The site studied here on a TOBE domain-containing protein from a Betaproteobacteria bacterium poses a problem of mixed chemistry. Acidic and basic side chains lie among small hydrophobic patches and exposed backbone, so a binder must cover the nonpolar surface while accommodating the polar groups beside it. The binder is an antibody Fv. All structures and reported effects on binding come from computation rather than experiment.

Target sequence: MSNRIAVMNAGRIEQIGRPAEIYERPATRFVAEFIGRMNFFTRDEKIVAIRPERARLATERPEIGFAVRGAVRHVLYLGATLEYHLTLDSGERALVEAQNDGNAPPFAAGSIVWFTAPAESCFGM

Starting design: VH: QVQLQQSGPELVRPGVSVKISCKGSGYNFIVYAIHWVKQSHAESLEWIGVIRIFFLETNYNQKFKDKATMTVDISSSTAYLELARLTSEDSAIYYCARGYVNQGVMDYWGQGTLVTVSS VL: DIVMTQTPKFLLVSAGDKVTITCKASQSILLSLTWYQQKPGQSPKLLIYYADTRATGVPDRFTGSGYGTDFTFTISTVQAEDLAVYFCQQYEDEPYTFGGGTKVEIK

The two are predicted to dock like this:
Amino acid sequence: MSNRIAVMNAGRIEQIGRPAEIYERPATRFVAEFIGRMNFFTRDEKIVAIRPERARLATERPEIGFAVRGAVRHVLYLGATLEYHLTLDSGERALVEAQNDGNAPPFAAGSIVWFTAPAESCFGM
Amino acid sequence: QVQLQQSGPELVRPGVSVKISCKGSGYNFIVYAIHWVKQSHAESLEWIGVIRIFFLETNYNQKFKDKATMTVDISSSTAYLELARLTSEDSAIYYCARGYVNQGVMDYWGQGTLVTVSS
Amino acid sequence: DIVMTQTPKFLLVSAGDKVTITCKASQSILLSLTWYQQKPGQSPKLLIYYADTRATGVPDRFTGSGYGTDFTFTISTVQAEDLAVYFCQQYEDEPYTFGGGTKVEIK
């Protein structure tokens, strides 16, 4: 299966290429803004991609799905959403987007957490 | 059976450039990063930088920005470190090391390449 | 740049002794700390990452602990083959930086 994708804008192709090529060398500002919200990790000799809004933080490792230990570097309050910035045990940086429901965020900077995602939210590249 | 095989020792004159190779085998080369580390003496390790092959992205320690150039040839699974305008301060052992993409944990190291700059 | 201060610089011990090495970071690195072993004439070998997690195949006598700025590496019962220089390294922020090393010799 080819690893090539096309990024479209208003029915025209903005860029076509492998995900890493498009991520690293976006041809237009539209492409750069489109693909900048993705987590990429090395796992099992592959790149695993997980969108920040499909990821979750937990205090305990879930029994199934993607899970890796991390630490919260900081939390950004973006109105309706919170954005958690992590360093994972691998050293990889990660983002988690969560709803801001008005309650205090369950995790603060310095918290030791699990970065998790359901299997259907992970895709290999 | 992860292996990083570096090119052999270099004895060079001041002002010359040298290019060190690091060939990865036994793993999926493109989904990992290659770090370069300088060891000037037994107790002095300095991180030169990293090339993140999947993204074709390089990040240098600012100290080495004007000295070192990191490149990769994906088809041969080989990373390169070029050191420019060598002086006696550049005499050291240079290591390549593997890390996961976007990571600073170096889990496998090459055997090192000794560079000696003679006056 | 995050400065890693590693102590002591040198240890002369007998087989069976406990070895304790510390690293102090100039700012919090949370858990993002590795320990490497470099035996004479060899390249560094990863022993511990994320402050306390042993790499595959590393014997139980090697342990790490710490959080934030203060980190400790211990060899519970040192053996002759543990003669090496040991380095800590932070990987929280680039440039990644190493401690100055601790040379462990066995008398």

The prefixes H: and L: mark the binder's heavy and light chains, and residues without a prefix belong to the target. Numbering is sequential along each chain and follows no antibody scheme.

In the starting model, CDR-H1 meets T42 and the stretch from E45 to I47, while CDR-H2 lays phenylalanines on F40, I47 and M125. CDR-H3 reaches from T42 to the turn around S90 and G91. The light chain covers G70, A71, L88, D89 and I112, and its CDR-L3 carboxylates pair with R73 and R93. Each variant is built on the current lead, initially the starting design, and compared with it.

Under H:N102H + L:Y50K, the interface is predicted to become much weaker. In the current lead, H:N102 in CDR-H3 makes a backbone hydrogen bond with E92, while L:Y50 in CDR-L2 rests on G70, L88 and D89 and hydrogen-bonds to the A71 backbone. The variant cannot be placed reliably on the target, so its contacts are unknown. A flexible, charged lysine may be a poor replacement for a flat ring, although the histidine could also contribute.

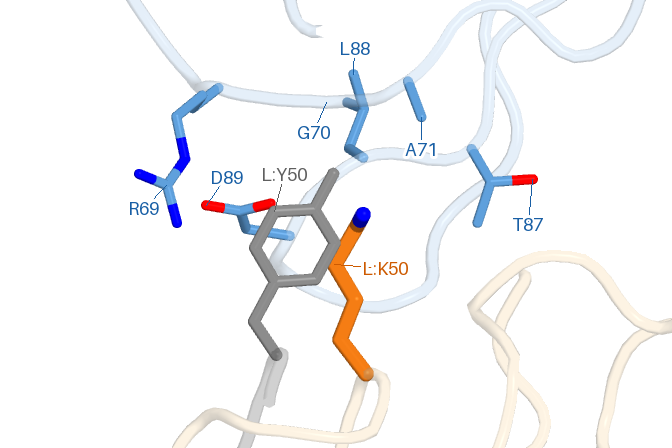
L:Y50K is shown near G70, A71, L88 and D89, with the old side chain gray, the new one orange and target residues blue. In every panel, a dashed line is a polar contact in that particular model; some don't hold up in repeat predictions, and the text doesn't count them.

Swapped into the current lead, H:Y32D + H:F54V severely impairs predicted binding. H:Y32 lies against T42 and E45 and hydrogen-bonds to the latter, and H:F54 covers I47 and M125. No dependable model of the new complex emerges. Aspartate would bring negative charge toward E45 and valine would cover less hydrophobic surface, so either could be responsible.

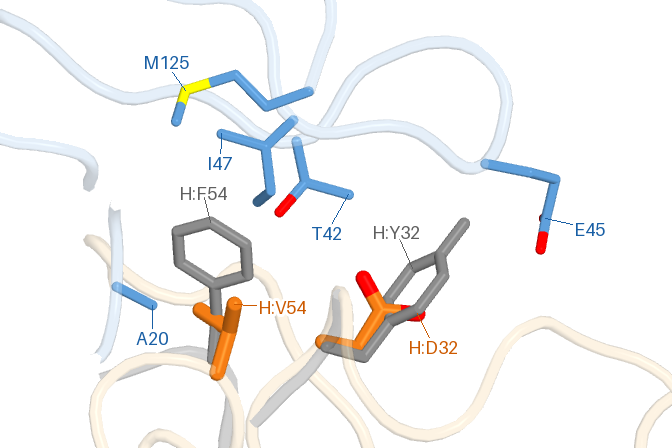
H:Y32D and H:F54V are overlaid on the earlier design's pose beside T42, E45, I47 and M125.

If H:L56F + L:Y50T is engineered into the binder, the target is expected to find it a looser partner. H:L56 in CDR-H2 has no persistent target contact, whereas L:Y50 has an extensive footprint. The variant's orientation is uncertain, but a plausible reading is that threonine is too short to span the surface from G70 to D89.

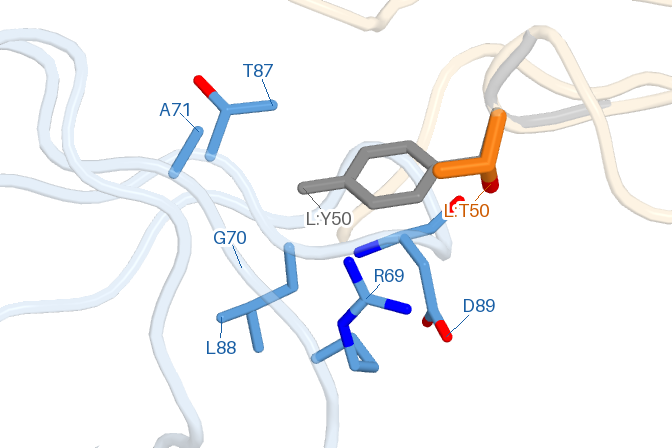
L:Y50T is overlaid on the earlier design's pose near G70, A71, L88 and D89.

With H:N28F + H:L56K, the modelled interface weakens sharply. H:N28 in CDR-H1 holds E45 through hydrogen bonds involving the backbone of each residue. Phenylalanine has no polar side-chain group to contribute there, and lysine adds a charge at a position with no steady contact. Without a trustworthy pose, neither effect can be established.

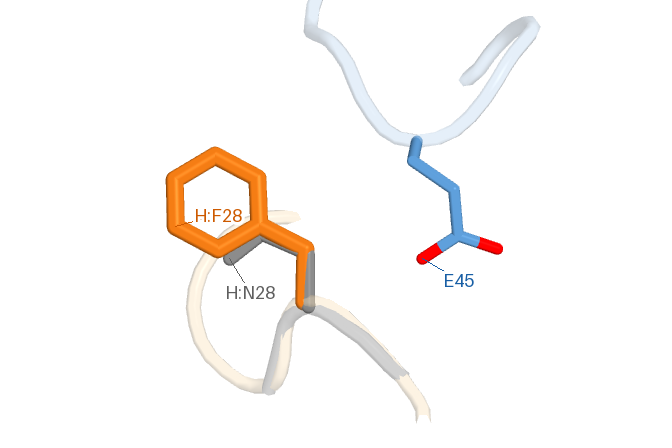
H:N28F is overlaid on the earlier design's pose next to E45.

Introducing H:N28D + L:Y49R greatly impairs computed binding. Aspartate keeps the shape of H:N28 but replaces its hydrogen-bond donor with a negative charge beside E45, which is likely unfavorable. The framework residue L:Y49 only grazes D89. Arginine could in principle pair with that acid, but the binding geometry is too uncertain to tell.

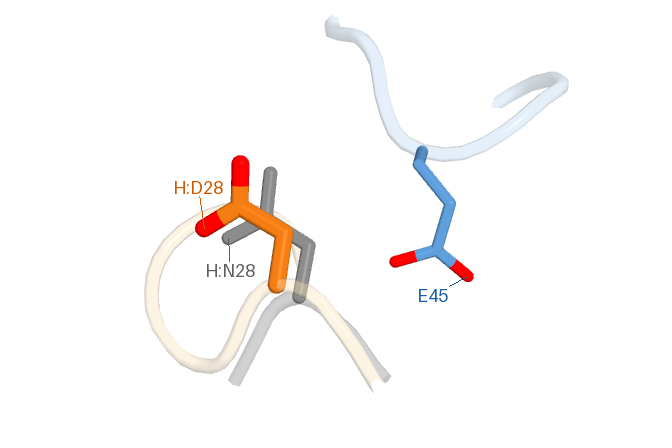
H:N28D is shown beside E45.

Carrying H:V31T + H:Q103H, the binder is predicted to be a far looser partner. H:V31 sits against E45, K46 and I47 and bonds to T42 through its backbone, while H:Q103 lies along S90, G91 and E92. Threonine would put a hydroxyl into a close-packed contact, and histidine a rigid ring against the turn. These remain conjectures because the variant has no well-defined position on the target.

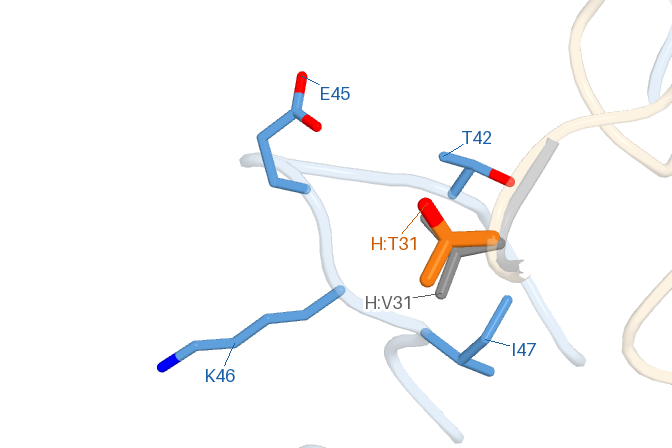
H:V31T is overlaid on the earlier design's pose among T42, E45, K46 and I47.

Under H:L56Y + L:Y50F, the predicted interface becomes stronger. L:F50 gives up the hydrogen bond to A71 but keeps the ring on G70, L88 and D89 and also touches R69. Nearby, L:Y67 shifts its packing from I112 to G110. H:Y56, like the leucine before it, makes no steady contact in this model. The hydroxyl at L:50 thus appears dispensable, but the contacts do not explain the gain. Both substitutions are carried forward.

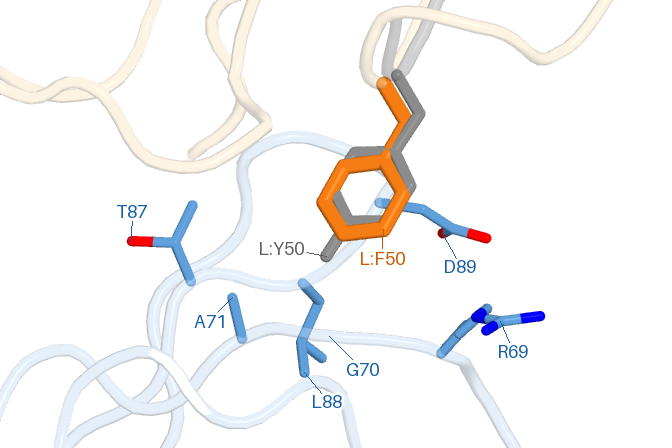
L:Y50F is shown against R69, G70, A71, L88 and D89.

Added to the current lead, H:Y100R + H:Q103S boosts computed binding. H:R100 preserves the tyrosine's contacts with T42, S90 and E92, although it brings positive charge close to R43. H:S103 turns a glancing contact into a hydrogen bond to the S90 backbone and packing on G91 and E92. H:N102 gains a bond to the F40 backbone, while L:Y91 loses its bond to the D89 backbone. CDR-H3 may be seating better against the turn, and both substitutions enter the lead.

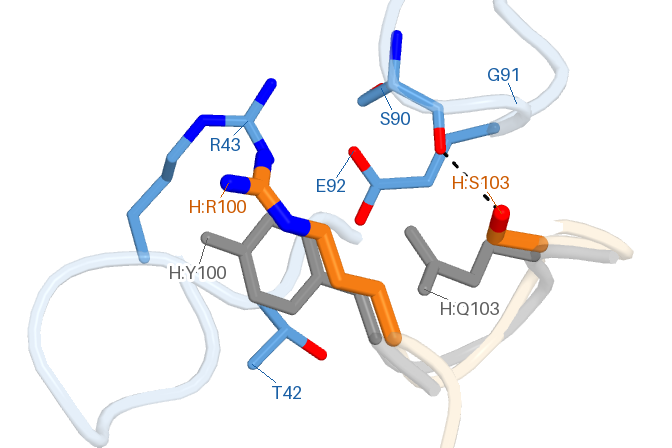
H:Y100R and H:Q103S are shown with T42, R43, S90, G91 and E92.

With L:F50Y + L:E92L installed, the target is expected to find the binder an essentially unchanged partner. The restored hydroxyl bonds to the backbones of A71 and T87. In CDR-L3, leucine forfeits the glutamate's salt bridge with R73 and hydrogen bond to T87, but packs on both residues and retains the backbone bond to R93. The effects may be individually small or may cancel, and the lead stays as it is.

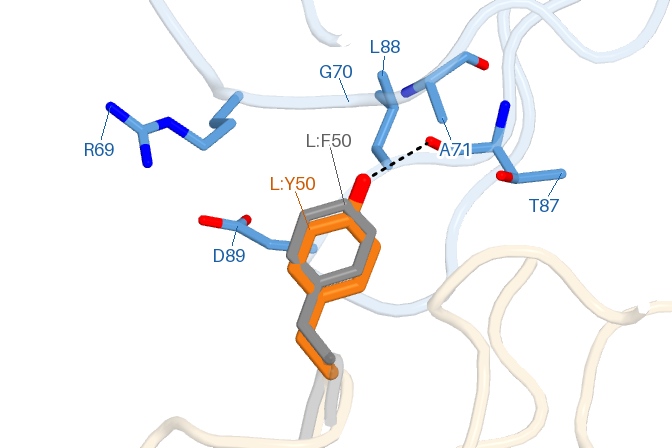
L:F50Y is shown near G70, A71, T87, L88 and D89.

Under L:Y91N + L:E92L, the modelled interface grows stronger. L:L92 again replaces a salt bridge with packing on R73 and T87. L:N91 scarcely reaches G91, whereas the tyrosine lay on both T87 and G91, and L:S32 gains a hydrogen bond to T87. Removing the ring may let neighboring residues settle around T87, though the contributions of the substitutions cannot be separated. This variant becomes the current lead.

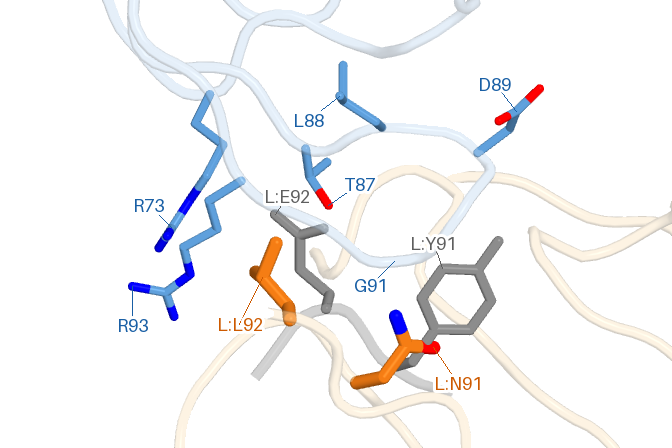
L:Y91N and L:E92L are shown with R73, T87, D89, G91 and R93.

Swapped into this lead, H:F55V + L:N91Y impairs predicted binding. H:V55 still touches F40, as the phenylalanine did, and H:F54 and H:V101 also come into contact with it. L:Y91 packs on G91 and bonds to the D89 backbone. The added contacts do not account for the decline, which could reflect the smaller hydrophobic group on F40, the bulk returned to L:91, or both.

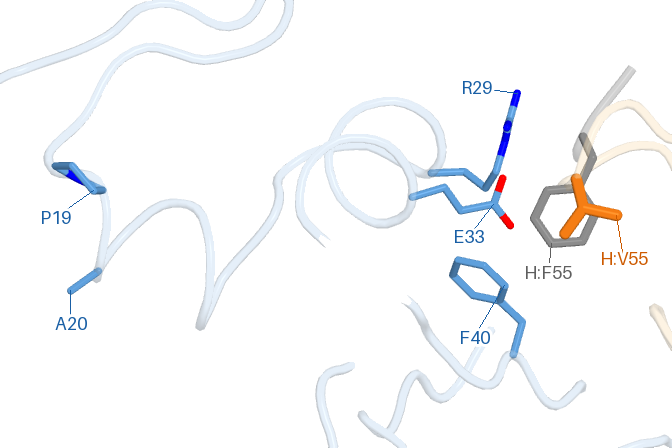
H:F55V is shown with F40, P19 and A20.

If L:L30E + L:L31V is built into CDR-L1, the binder is expected to become a much looser partner. L:E30 forms a salt bridge with R73 but loses the leucine's contact with A71, and L:V31 touches T87 instead of I112. Across the interface, H:Y32 loses E45, and H:R100 loses a salt bridge that it makes with E92 in the current lead. These distant changes suggest that the leucines help set the position of the whole Fv.

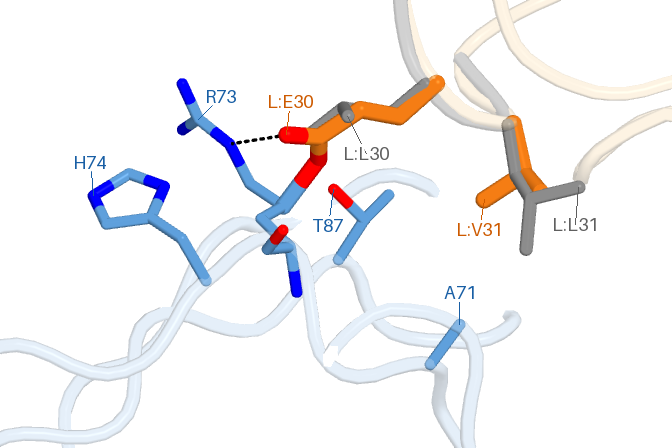
L:L30E and L:L31V are shown near A71, R73 and T87, with the old binder overlaid on the new pose.

With L:Y49F + L:D93E, the computed interface is neither appreciably stronger nor weaker. L:F49 rests on D89 just as the tyrosine does in the current lead. L:E93 keeps the aspartate's charge but loses the salt bridges to R73 and R93, only brushing the latter. These ion pairs may be worth little, perhaps because water competes for them. Neither substitution is retained.

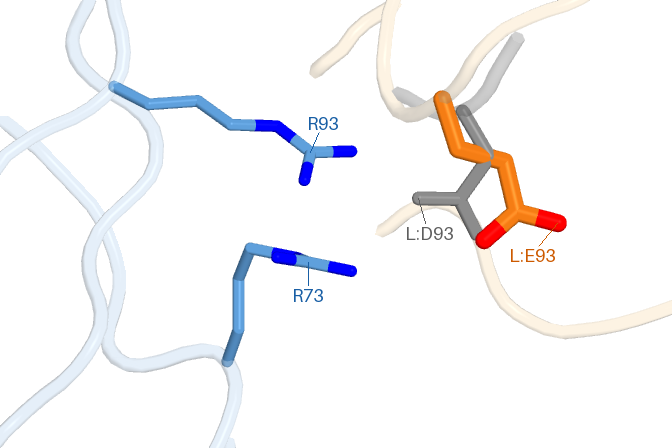
L:D93E is shown beside R73 and R93.

Reverting to the starting residues with H:S103Q + L:N91Y severely impairs modelled binding. H:Q103 keeps the serine's bond to the S90 backbone and packs along S90 to E92, while L:Y91 regains G91 and the D89 backbone. L:D52 acquires a salt bridge with R69, but H:R100 loses its own with E92. Both larger side chains converge on the same turn, so they may hinder a close fit despite making more contacts.

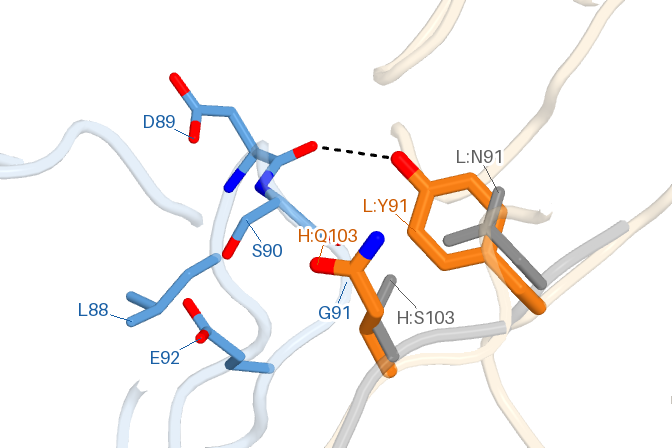
H:S103Q and L:N91Y are shown around D89, S90, G91 and E92.

Bearing H:Y27F + L:L92P, the binder is predicted to be about as tight a partner as before. Either ring at H:27 makes only marginal contact with E45. L:P92 stays on R73 but loses T87 and, having no amide hydrogen, the backbone bond to R93. L:D93 also loses its salt bridge with R93. This edge of the interface again appears tolerant, and the lead is unchanged.

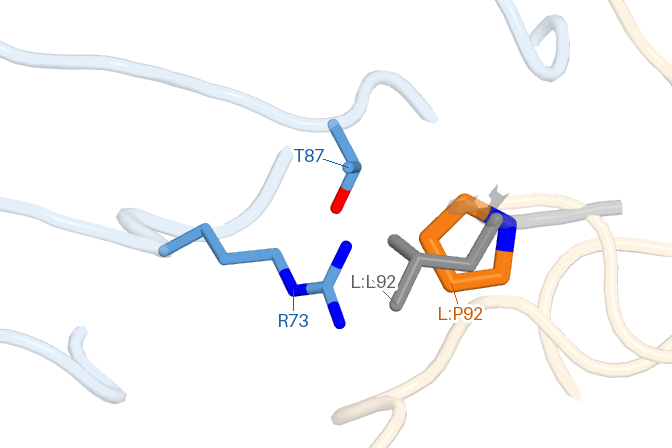
L:L92P is shown near R73 and T87.

Under H:N28H + H:R100S, the predicted interface becomes far weaker. H:H28 reproduces the asparagine's hydrogen bonds and packing with E45. H:S100 still touches E92 but loses the salt bridge and the contacts with T42 and S90. Relief of the like-charge approach to R43 apparently does not compensate. The contacts point to the shortened side chain at H:100, although a cost from histidine is not excluded.

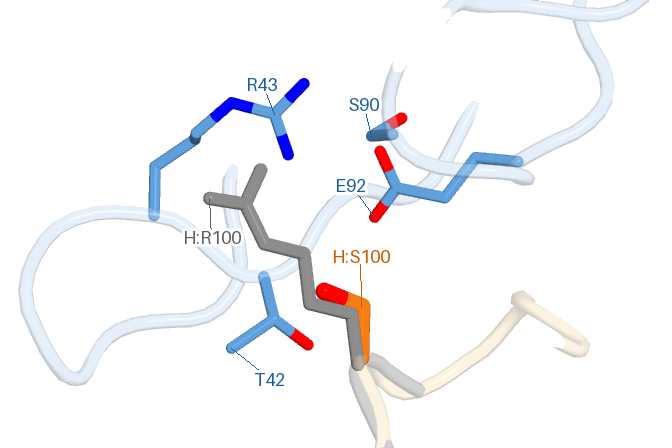
H:R100S is shown with T42, R43, S90 and E92.

Placed in the current lead, L:Y49R + L:F50K greatly impairs computed binding. L:R49 barely reaches D89, on which the tyrosine rested. L:K50 forms a salt bridge with D89 but abandons G70 and L88, while L:L30 loses A71 and L:L31 loses I112. As the earlier lysine and threonine variants suggest, this surface seems to need the coverage of a ring more than a complementary charge.

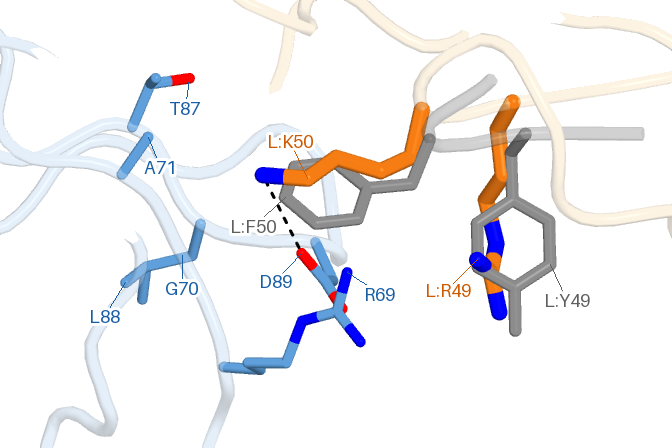
L:Y49R and L:F50K are shown near G70, L88 and D89.

The best design overall is the lead produced by L:Y91N + L:E92L. It differs from the start by H:L56Y + H:Y100R + H:Q103S + L:Y50F + L:Y91N + L:E92L and is predicted to bind far more strongly. Its interface is modelled with confidence, and here H:Y56 hydrogen-bonds to R18 and packs on R18 and A20, contacts that were not steady when it was introduced.

Final design: VH: QVQLQQSGPELVRPGVSVKISCKGSGYNFIVYAIHWVKQSHAESLEWIGVIRIFFYETNYNQKFKDKATMTVDISSSTAYLELARLTSEDSAIYYCARGRVNSGVMDYWGQGTLVTVSS VL: DIVMTQTPKFLLVSAGDKVTITCKASQSILLSLTWYQQKPGQSPKLLIYFADTRATGVPDRFTGSGYGTDFTFTISTVQAEDLAVYFCQQNLDEPYTFGGGTKVEIK

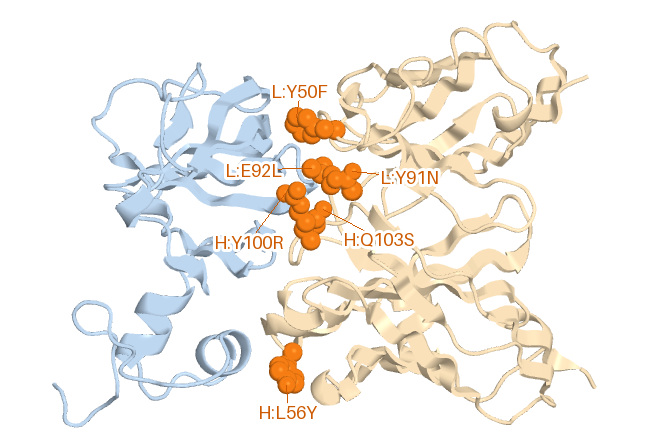
The whole final complex is shown with the target pale blue, the binder pale orange and side chains that differ from the start as orange spheres.

Because substitutions were tested in pairs, preferences at single positions are inferred. Around the turn from D89 to E92, the predictions favor a long side chain at H:100 that spans T42 and S90, with arginine also able to pair with E92, and small polar residues at H:103 and L:91. They favor an aromatic ring at L:50 over G70, L88 and D89, another at L:49, and leucines at L:30 and L:31 against A71 and I112.

On the other side of the site, the predictions favor retaining H:N28 and H:Y32 as neutral hydrogen-bond partners for E45, H:V31 against I47, and H:F54 and H:F55 on the hydrophobic surface of I47, M125 and F40. H:Y56 is compatible with R18 and A20, and L:92 and L:93 allow more latitude. The predictions disfavor acids beside E45, renewed bulk at H:103 and L:91, and giving up aromatic or aliphatic packing for a salt bridge to D89 or R73.